Scientist: The surface this nanobody covers is a stretch of beta strands and neighbouring loops, with a short helix at one side, on the epsilon subunit of Brachyspira F0F1 ATP synthase.

The target sequence is MDHVEIPSHDGYVSIHLDHCPYIVRIGYGELKIYNEDNKLINMYVEDGIAEVTNNVIGILVETALYPKDIDAAILKDEINKLSSQMVINPEEARRNNEKIAKLNKQIEISSK

The starting nanobody is EVQLVESGGGLVQAGGSLRLSCVASGIKVKDNNLAWYRQPPGNERDWVATIFEGLLIYADSVKGRFTVSRDNAKNTLYLQMNSLEPEDTATYYCWDRQNDIWGQGTLVTVSS

Predicted complex (target, then binder):
């Protein structure tokens, strides 16, 4: 394994195993895994942390989905339901928009 | 031909421990993206943990209780389960992402 790209709240963070230990907070998005051959091995992750030590990247997440576990048709239906809701409360609207963003990202990954 | 065979399941009291094994043939456990899934009675199969080289990913629900490891010489993937709870009752499967191959599963029953 050469490096891992982790979806942080502030964008993607590249993690290499040969540096000082550190912790990354995971937002949502595509976890990308690269080896010597630059082969992309990916999954969707959301809500967690990554702890990097000398030889190990330990990740704890609420949700992780391989592309095969994502049913894009079901997610598109969920997005349509959320988008058609009339929401007056700004905080609830913000939560719905974030949920839609997460579902759209899962759909994007399902095609990979 | 790739084969995965799980073993080590059984009946255990809450708070107890079990170690599951997944013996692989046709692949090398050191090279593949491998995962543990579990299927509670009457429910869908849920992801539990992933191991790929130096990357370890765990579902939040098993935080600090489950550990994935492998023995490259025996070509075996392990799931050490500690502090077991009744909701951990399920059939446990190992899965090889590269070949999309499942083991037959091993039943874990946690009694209260």
């Amino acid at each position: 394994m050469d490096h891992v790209e982790i979806p942080s709240h502030d964008g993607y963070v590249s993690i290499h195993l040969d540096h000082c230990p550190y912790i990354v907070r995971i937002g949502y998005g595509e976890l990308k895994i690269y080896n010597e051959d630059n082969k992309l091995i990916n999954m969707y992750v959301e809500d967690g942390i990554a702890e990097v030590t000398n030889n190990v990247i330990g990740i704890l997440v609420e949700t992780a989905l391989y592309p095969k576990d994502i049913d894009a048709a079901i997610l598109k239906d969920e997005i349509n339901k959320l988008s058609s809701q009339m929401v007056i409360n700004p905080e609830e609207a913000r939560r719905n928009n974030e949920k839609i963003a997460k579902l759209n990202k899962q759909i994007e990954i399902s095609s990979k | 031909e790739v084969q995965l065979v799980e073993s080590g399941g059984g009946l255990v009291q809450a708070g107890g421990s079990l170690r599951l094994s997944c013996v692989a043939s046709g692949i090398k456990v050191k090279d593949n993206n491998l995962a543990w899934y579990r299927q509670p009675p009457g429910n869908e199969r849920d992801w539990v943990a992933t191991i790929f080289e130096g990357l370890l990913i765990y579902a939040d629900s098993v935080k600090g209780r489950f550990t994935v490891s492998r023995d490259n010489a025996k070509n075996t993937l392990y799931l050490q389960m500690n502090s077991l709870e009744p909701e951990d009752t399920a059939t446990y499967y190992c899965w090889d992402r590269q070949n999309d191959i499942w083991g037959q599963g091993t039943l874990v029953t946690v009694s209260s």

Numbering runs sequentially along each chain, without an antibody scheme. How do the two fit together?

Colleague: The structures are computed, as is every effect on binding, so nothing here is a measurement. The binder's CDR2 pairs backbone to backbone with the target strand running from I57 to V61. Nearby, binder N33, A35, Y37, W47, T50, W95 and R97 surround target Y66. Each variant is compared with the best design so far, the reference.

Scientist: What does L56->S do in the binder's CDR2?

Colleague: It ranks far worse. The leucine lies against target V56 while its backbone hydrogen-bonds to target I57 and I59. With serine, no reliable pose emerges. Serine could make the same backbone bonds, so the pairing probably depends on a larger, nonpolar side chain here.

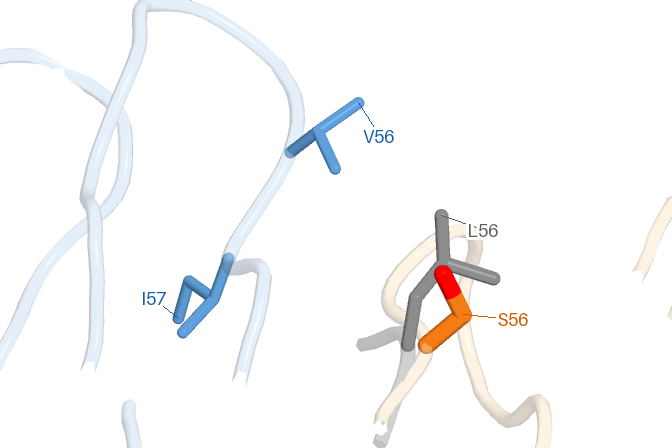
L56->S laid onto the reference pose near target V56 and I57, with the old side chain gray, the new one orange and target residues blue. Throughout, dashed lines are the polar contacts of just the one model drawn; only those that persist from model to model count as bonds in the text.

Scientist: And L55->F + I57->L + R97->Q?

Colleague: That ranks about the same, so the reference stays. Binder F55 keeps target I33 and I57 but trades M1 and I59 for D2, H3, V4 and L17. Binder L57 still touches target I59, and Q97 in CDR3 keeps target Y66 but loses I41. Binder E53 also leaves target M1 and sits near the like-charged D2. Gains and losses may cancel.

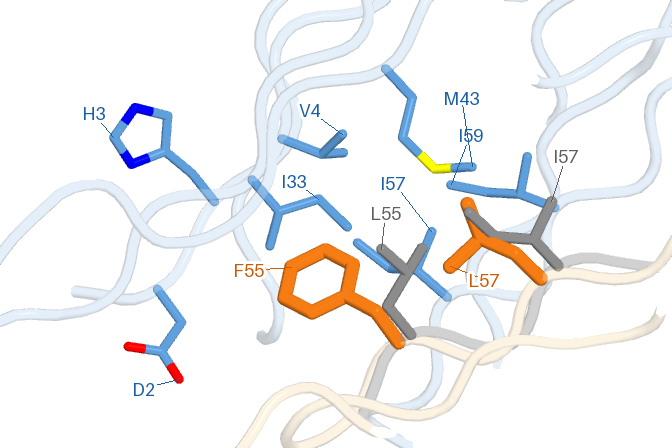
L55->F and I57->L with target D2, H3, V4, I33, M43, I57 and I59.

Scientist: What about I57->L alone?

Colleague: It ranks worse. The binder's isoleucine rests on target I59, and leucine reaches L31 and M43 as well, so the contacts don't explain the drop. Perhaps isoleucine's beta-branched shape suits the strand better.

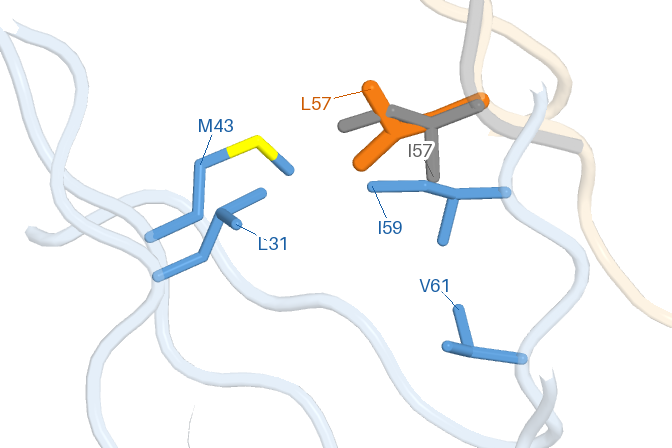
I57->L among target L31, M43, I59 and V61.

Scientist: How does the neighbouring Y58->H fare?

Colleague: The ranking is essentially unchanged, and tyrosine stays. Either residue bonds through its backbone to target I59 and V61, which suggests the main chain matters more here than the choice of ring.

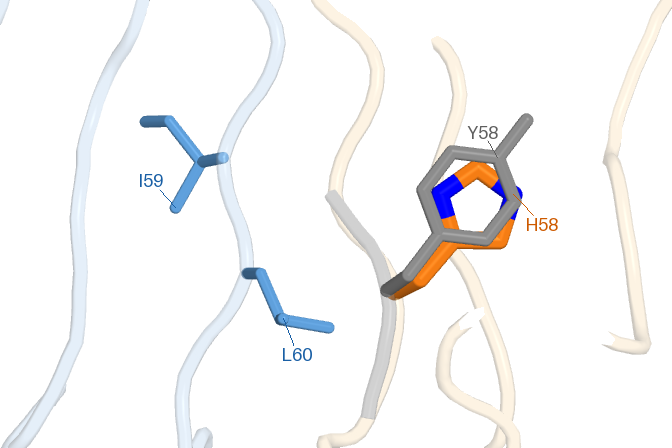
Y58->H beside target I59 and L60.

Scientist: What happens with A35->I in CDR1?

Colleague: This variant ranks far worse. The binder's alanine sits against target Y66, and with isoleucine the complex cannot be placed with confidence. The larger side chain may crowd the space that tyrosine occupies.

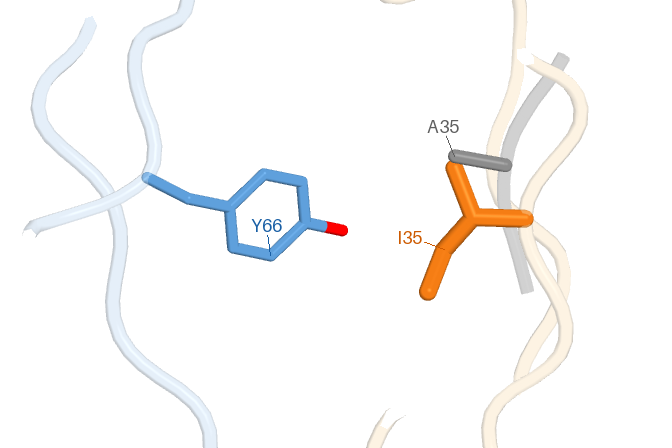
A35->I next to target Y66.

Scientist: And G54->N in CDR2?

Colleague: It ranks better and becomes the reference. Glycine offers only a backbone hydrogen bond to target I57. Asparagine keeps that, leans on target L17 and hydrogen-bonds to the backbone of target N55. Its amide plausibly secures this end of the strand pairing, although binder D60 loses its packing against target E62.

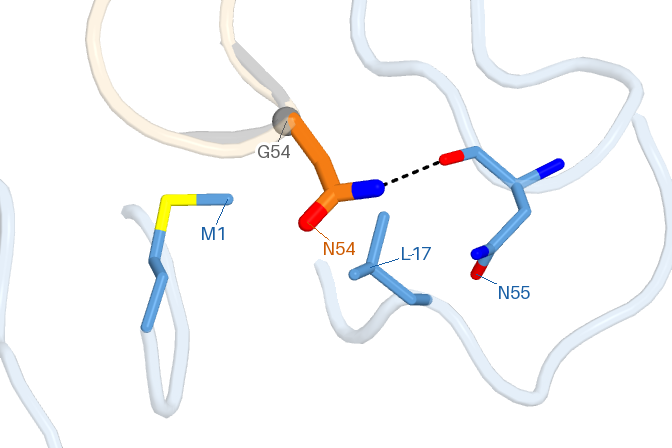
G54->N with target M1, L17 and N55.

Scientist: What comes of T50->V + L56->F + R97->I?

Colleague: Together they rank far worse. Binder V50 touches target Y66 but lacks threonine's hydroxyl to bond with it. Binder I97 loses target I41 and the hydrogen bonds that arginine makes to target N42 in this reference. Binder F56 keeps the leucine's contacts, while N33 and A35 stop packing against target Y66. I suspect the disturbance around that tyrosine, but no substitution is isolated.

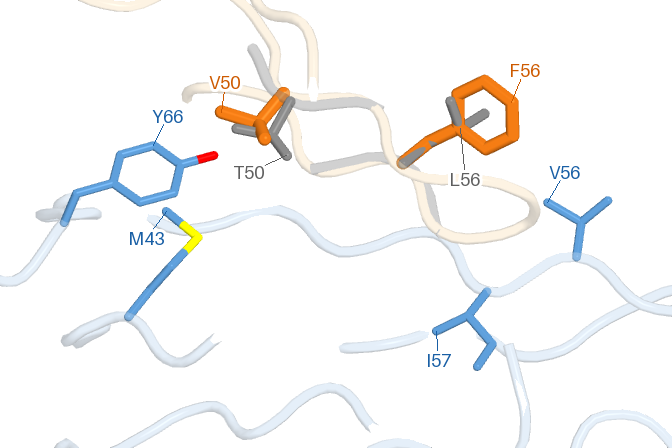
L56->F and T50->V with target M43, V56, I57 and Y66.

Scientist: How about A35->S + E53->N + D100->E?

Colleague: Far worse than the reference, with no dependable pose. Beforehand, binder A35 touches target Y66, E53 lies against target M1 and bonds to its backbone, and D100 only grazes target K68. Added polarity at 35 or a shorter reach at 53 could be responsible, but the effects can't be separated.

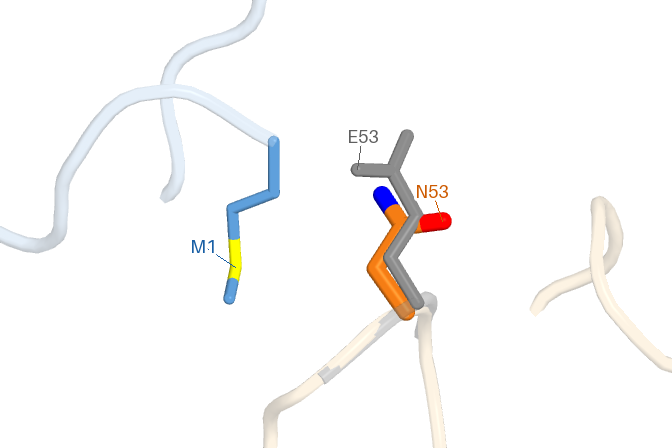
E53->N near target M1.

Scientist: What does I57->F give?

Colleague: It ranks far worse. The binder's isoleucine contacts target I59, whereas phenylalanine yields no trustworthy pose. Since leucine alone also ranks lower, this spot seems to select for shape as well as hydrophobicity.

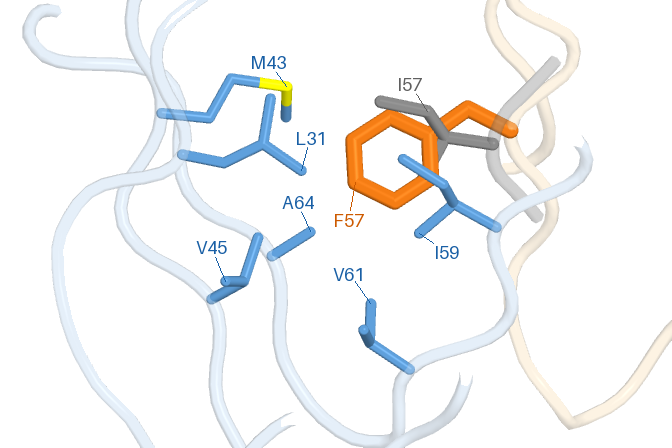
I57->F with target L31, M43, V45, I59, V61 and A64.

Scientist: And A59->L?

Colleague: That ranks better, so it is carried forward alongside N54. The binder's alanine just brushes target L60 and V61, and leucine just brushes V61 and E62, which explains little. Elsewhere, binder W47 gains target M43 and D60 regains target E62, so the benefit may be indirect.

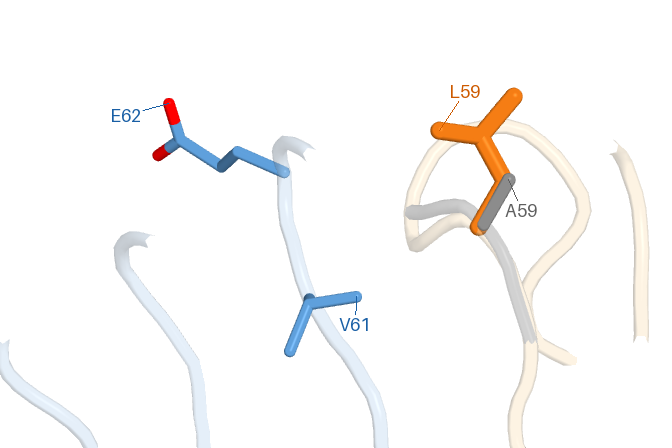
A59->L near target V61 and E62.

Scientist: What about E53->H + L55->M + I57->D?

Colleague: The combination ranks far worse, and the binder adopts a different pose. Binder H53 has no stable contact in place of target M1. Binder M55 leaves target M1, I33, I57 and I59 for M86, which D57 scarcely reaches. Putting a charge against the hydrophobic target I59 is a plausible cause, though the other substitutions may contribute.

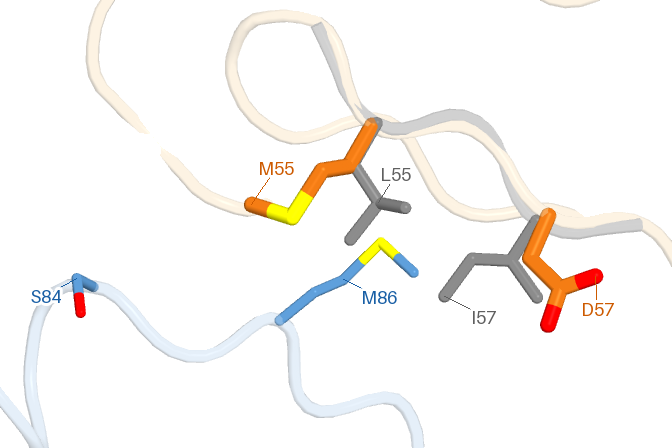
L55->M and I57->D near target S84 and M86, with the reference binder laid onto the variant's pose.

Scientist: How does F52->Y + L56->Y + R97->G compare?

Colleague: It ranks better, and all three substitutions enter the reference. Binder Y52 keeps target I33 and I41 and adds M1. Binder Y56 retains the backbone bonds and restores packing on target V56, which leucine has lost in the preceding reference. Binder G97 gives up target I41, N42 and Y66, so the arginine is dispensable in this setting. The tyrosines may cover the nonpolar surface more fully, but the credit belongs to the set.

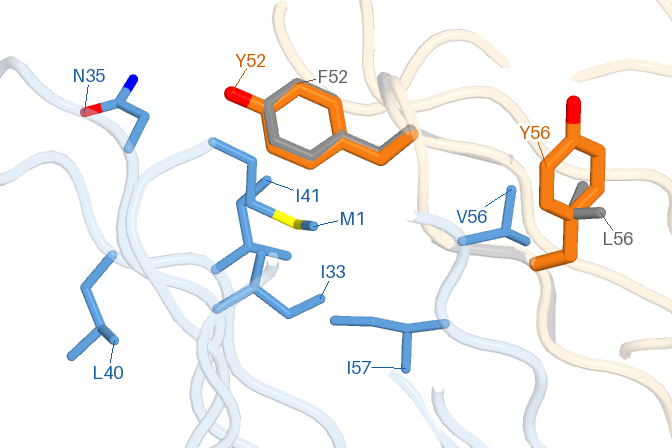
F52->Y and L56->Y with target M1, I33, N35, L40, I41, V56 and I57.

Scientist: And T50->S + Y52->I + L55->S?

Colleague: They rank far worse, and the pose shifts. Binder S50 loses the hydrogen bond to target Y66, I52 holds only target I41, and S55 makes no lasting contact. Binder E53 also lets go of target M1. Shrinking these side chains together probably leaves the hydrophobic patch around target I33 poorly covered.

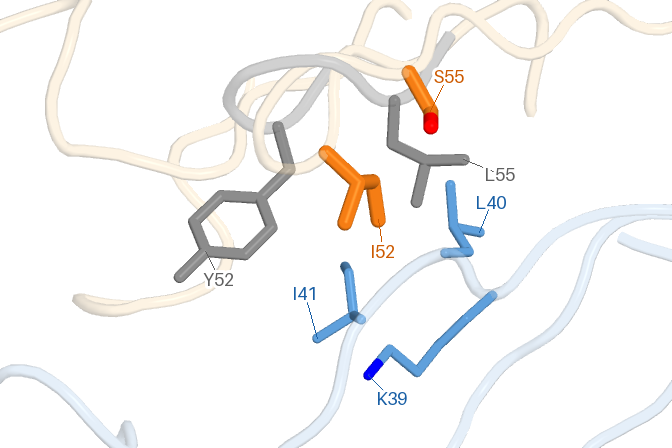
Y52->I and L55->S near target K39, L40 and I41, with the reference binder laid onto the variant's pose.

Scientist: What is the effect of Y56->F?

Colleague: It ranks about level, and the reference keeps tyrosine. Both binder rings lie on target V56, with the same backbone bonds to target I57 and I59, so the hydroxyl appears unnecessary. This also makes F56 a less likely culprit in the earlier variant with V50 and I97.

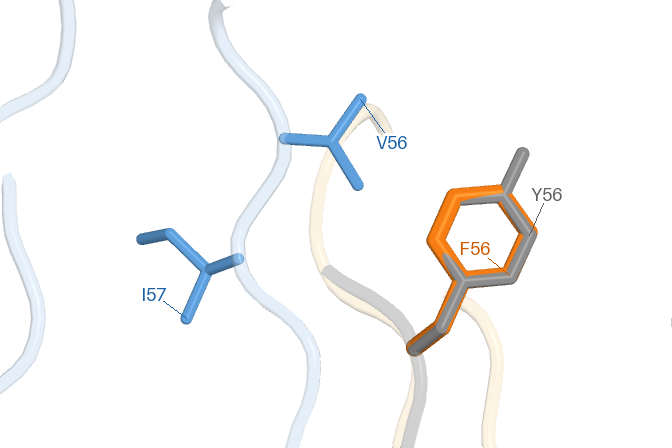
Y56->F beside target V56 and I57.

Scientist: And L55->Q?

Colleague: That substitution ranks far worse, leaving no convincing pose. The binder's leucine nestles among target M1, I33, I57 and I59. Glutamine would bring a polar amide into those oily surroundings, probably without partners to replace the water it sheds.

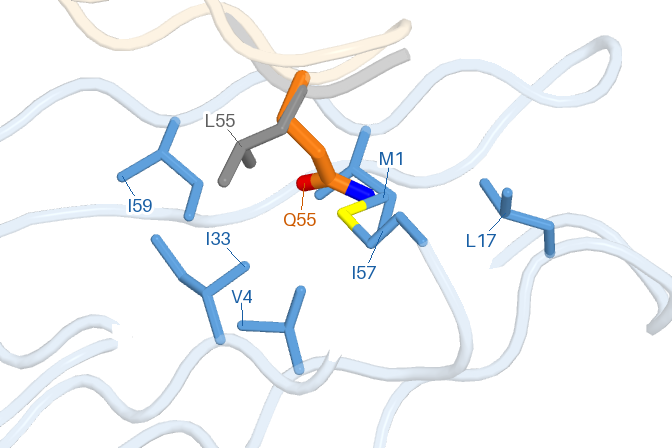
L55->Q laid onto the reference pose among target M1, V4, L17, I33, I57 and I59.

Scientist: What about E53->K + N54->G + Y56->L?

Colleague: This one ranks worse. Binder K53 still touches target M1 but loses the bond to its backbone, G54 gives up target L17 and N55, and L56 no longer packs on target V56. The strand pairing survives. The drop fits the earlier gain from N54, though any of these losses could contribute.

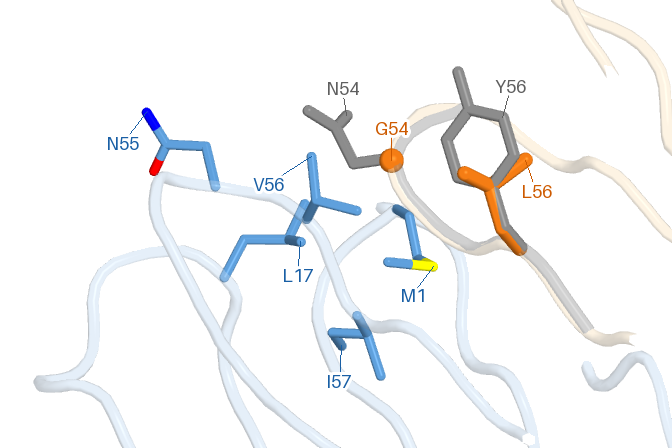
N54->G and Y56->L with target M1, L17, N55, V56 and I57.

Scientist: Which design comes out best overall?

Colleague: The one carrying F52->Y + G54->N + L56->Y + A59->L + R97->G. It ranks far better than the start, and its interface is predicted with confidence.

Its sequence is EVQLVESGGGLVQAGGSLRLSCVASGIKVKDNNLAWYRQPPGNERDWVATIYENLYIYLDSVKGRFTVSRDNAKNTLYLQMNSLEPEDTATYYCWDGQNDIWGQGTLVTVSS

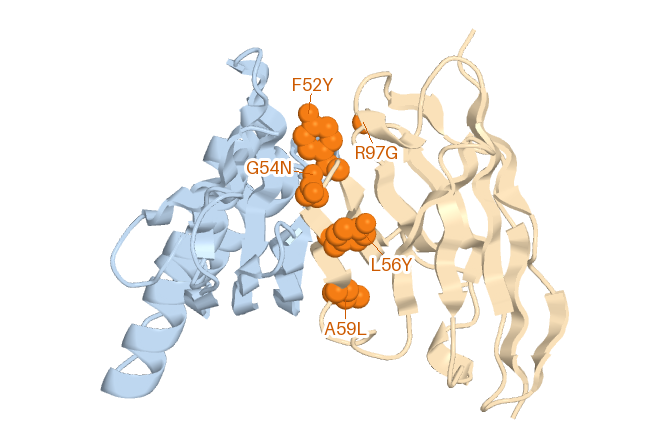
The whole final complex, with the target pale blue, the binder pale orange and side chains that differ from the start as orange spheres.

Scientist: So what does this target want from a binder?

Colleague: The predictions favor a strand that pairs with target I57, I59 and V61 through the backbones of binder positions 54, 56, 58 and 60. Along it, they favor asparagine at 54, a hydrophobic residue such as leucine at 55, an aromatic ring at 56 and isoleucine at 57. Position 58 accepts tyrosine or histidine, and leucine beats alanine at 59. The best design also has an aromatic at 52 over target I33 and I41, and glutamate at 53 bonding to target M1.

Around target Y66, it keeps hydrogen bonds from binder N33 and T50, packing from W47 and W95, and a small alanine at 35, while binder Y37 bonds to target K68 and D69. The predictions argue against serine at 56, polar residues at 55, leucine or phenylalanine at 57, and added bulk at 35.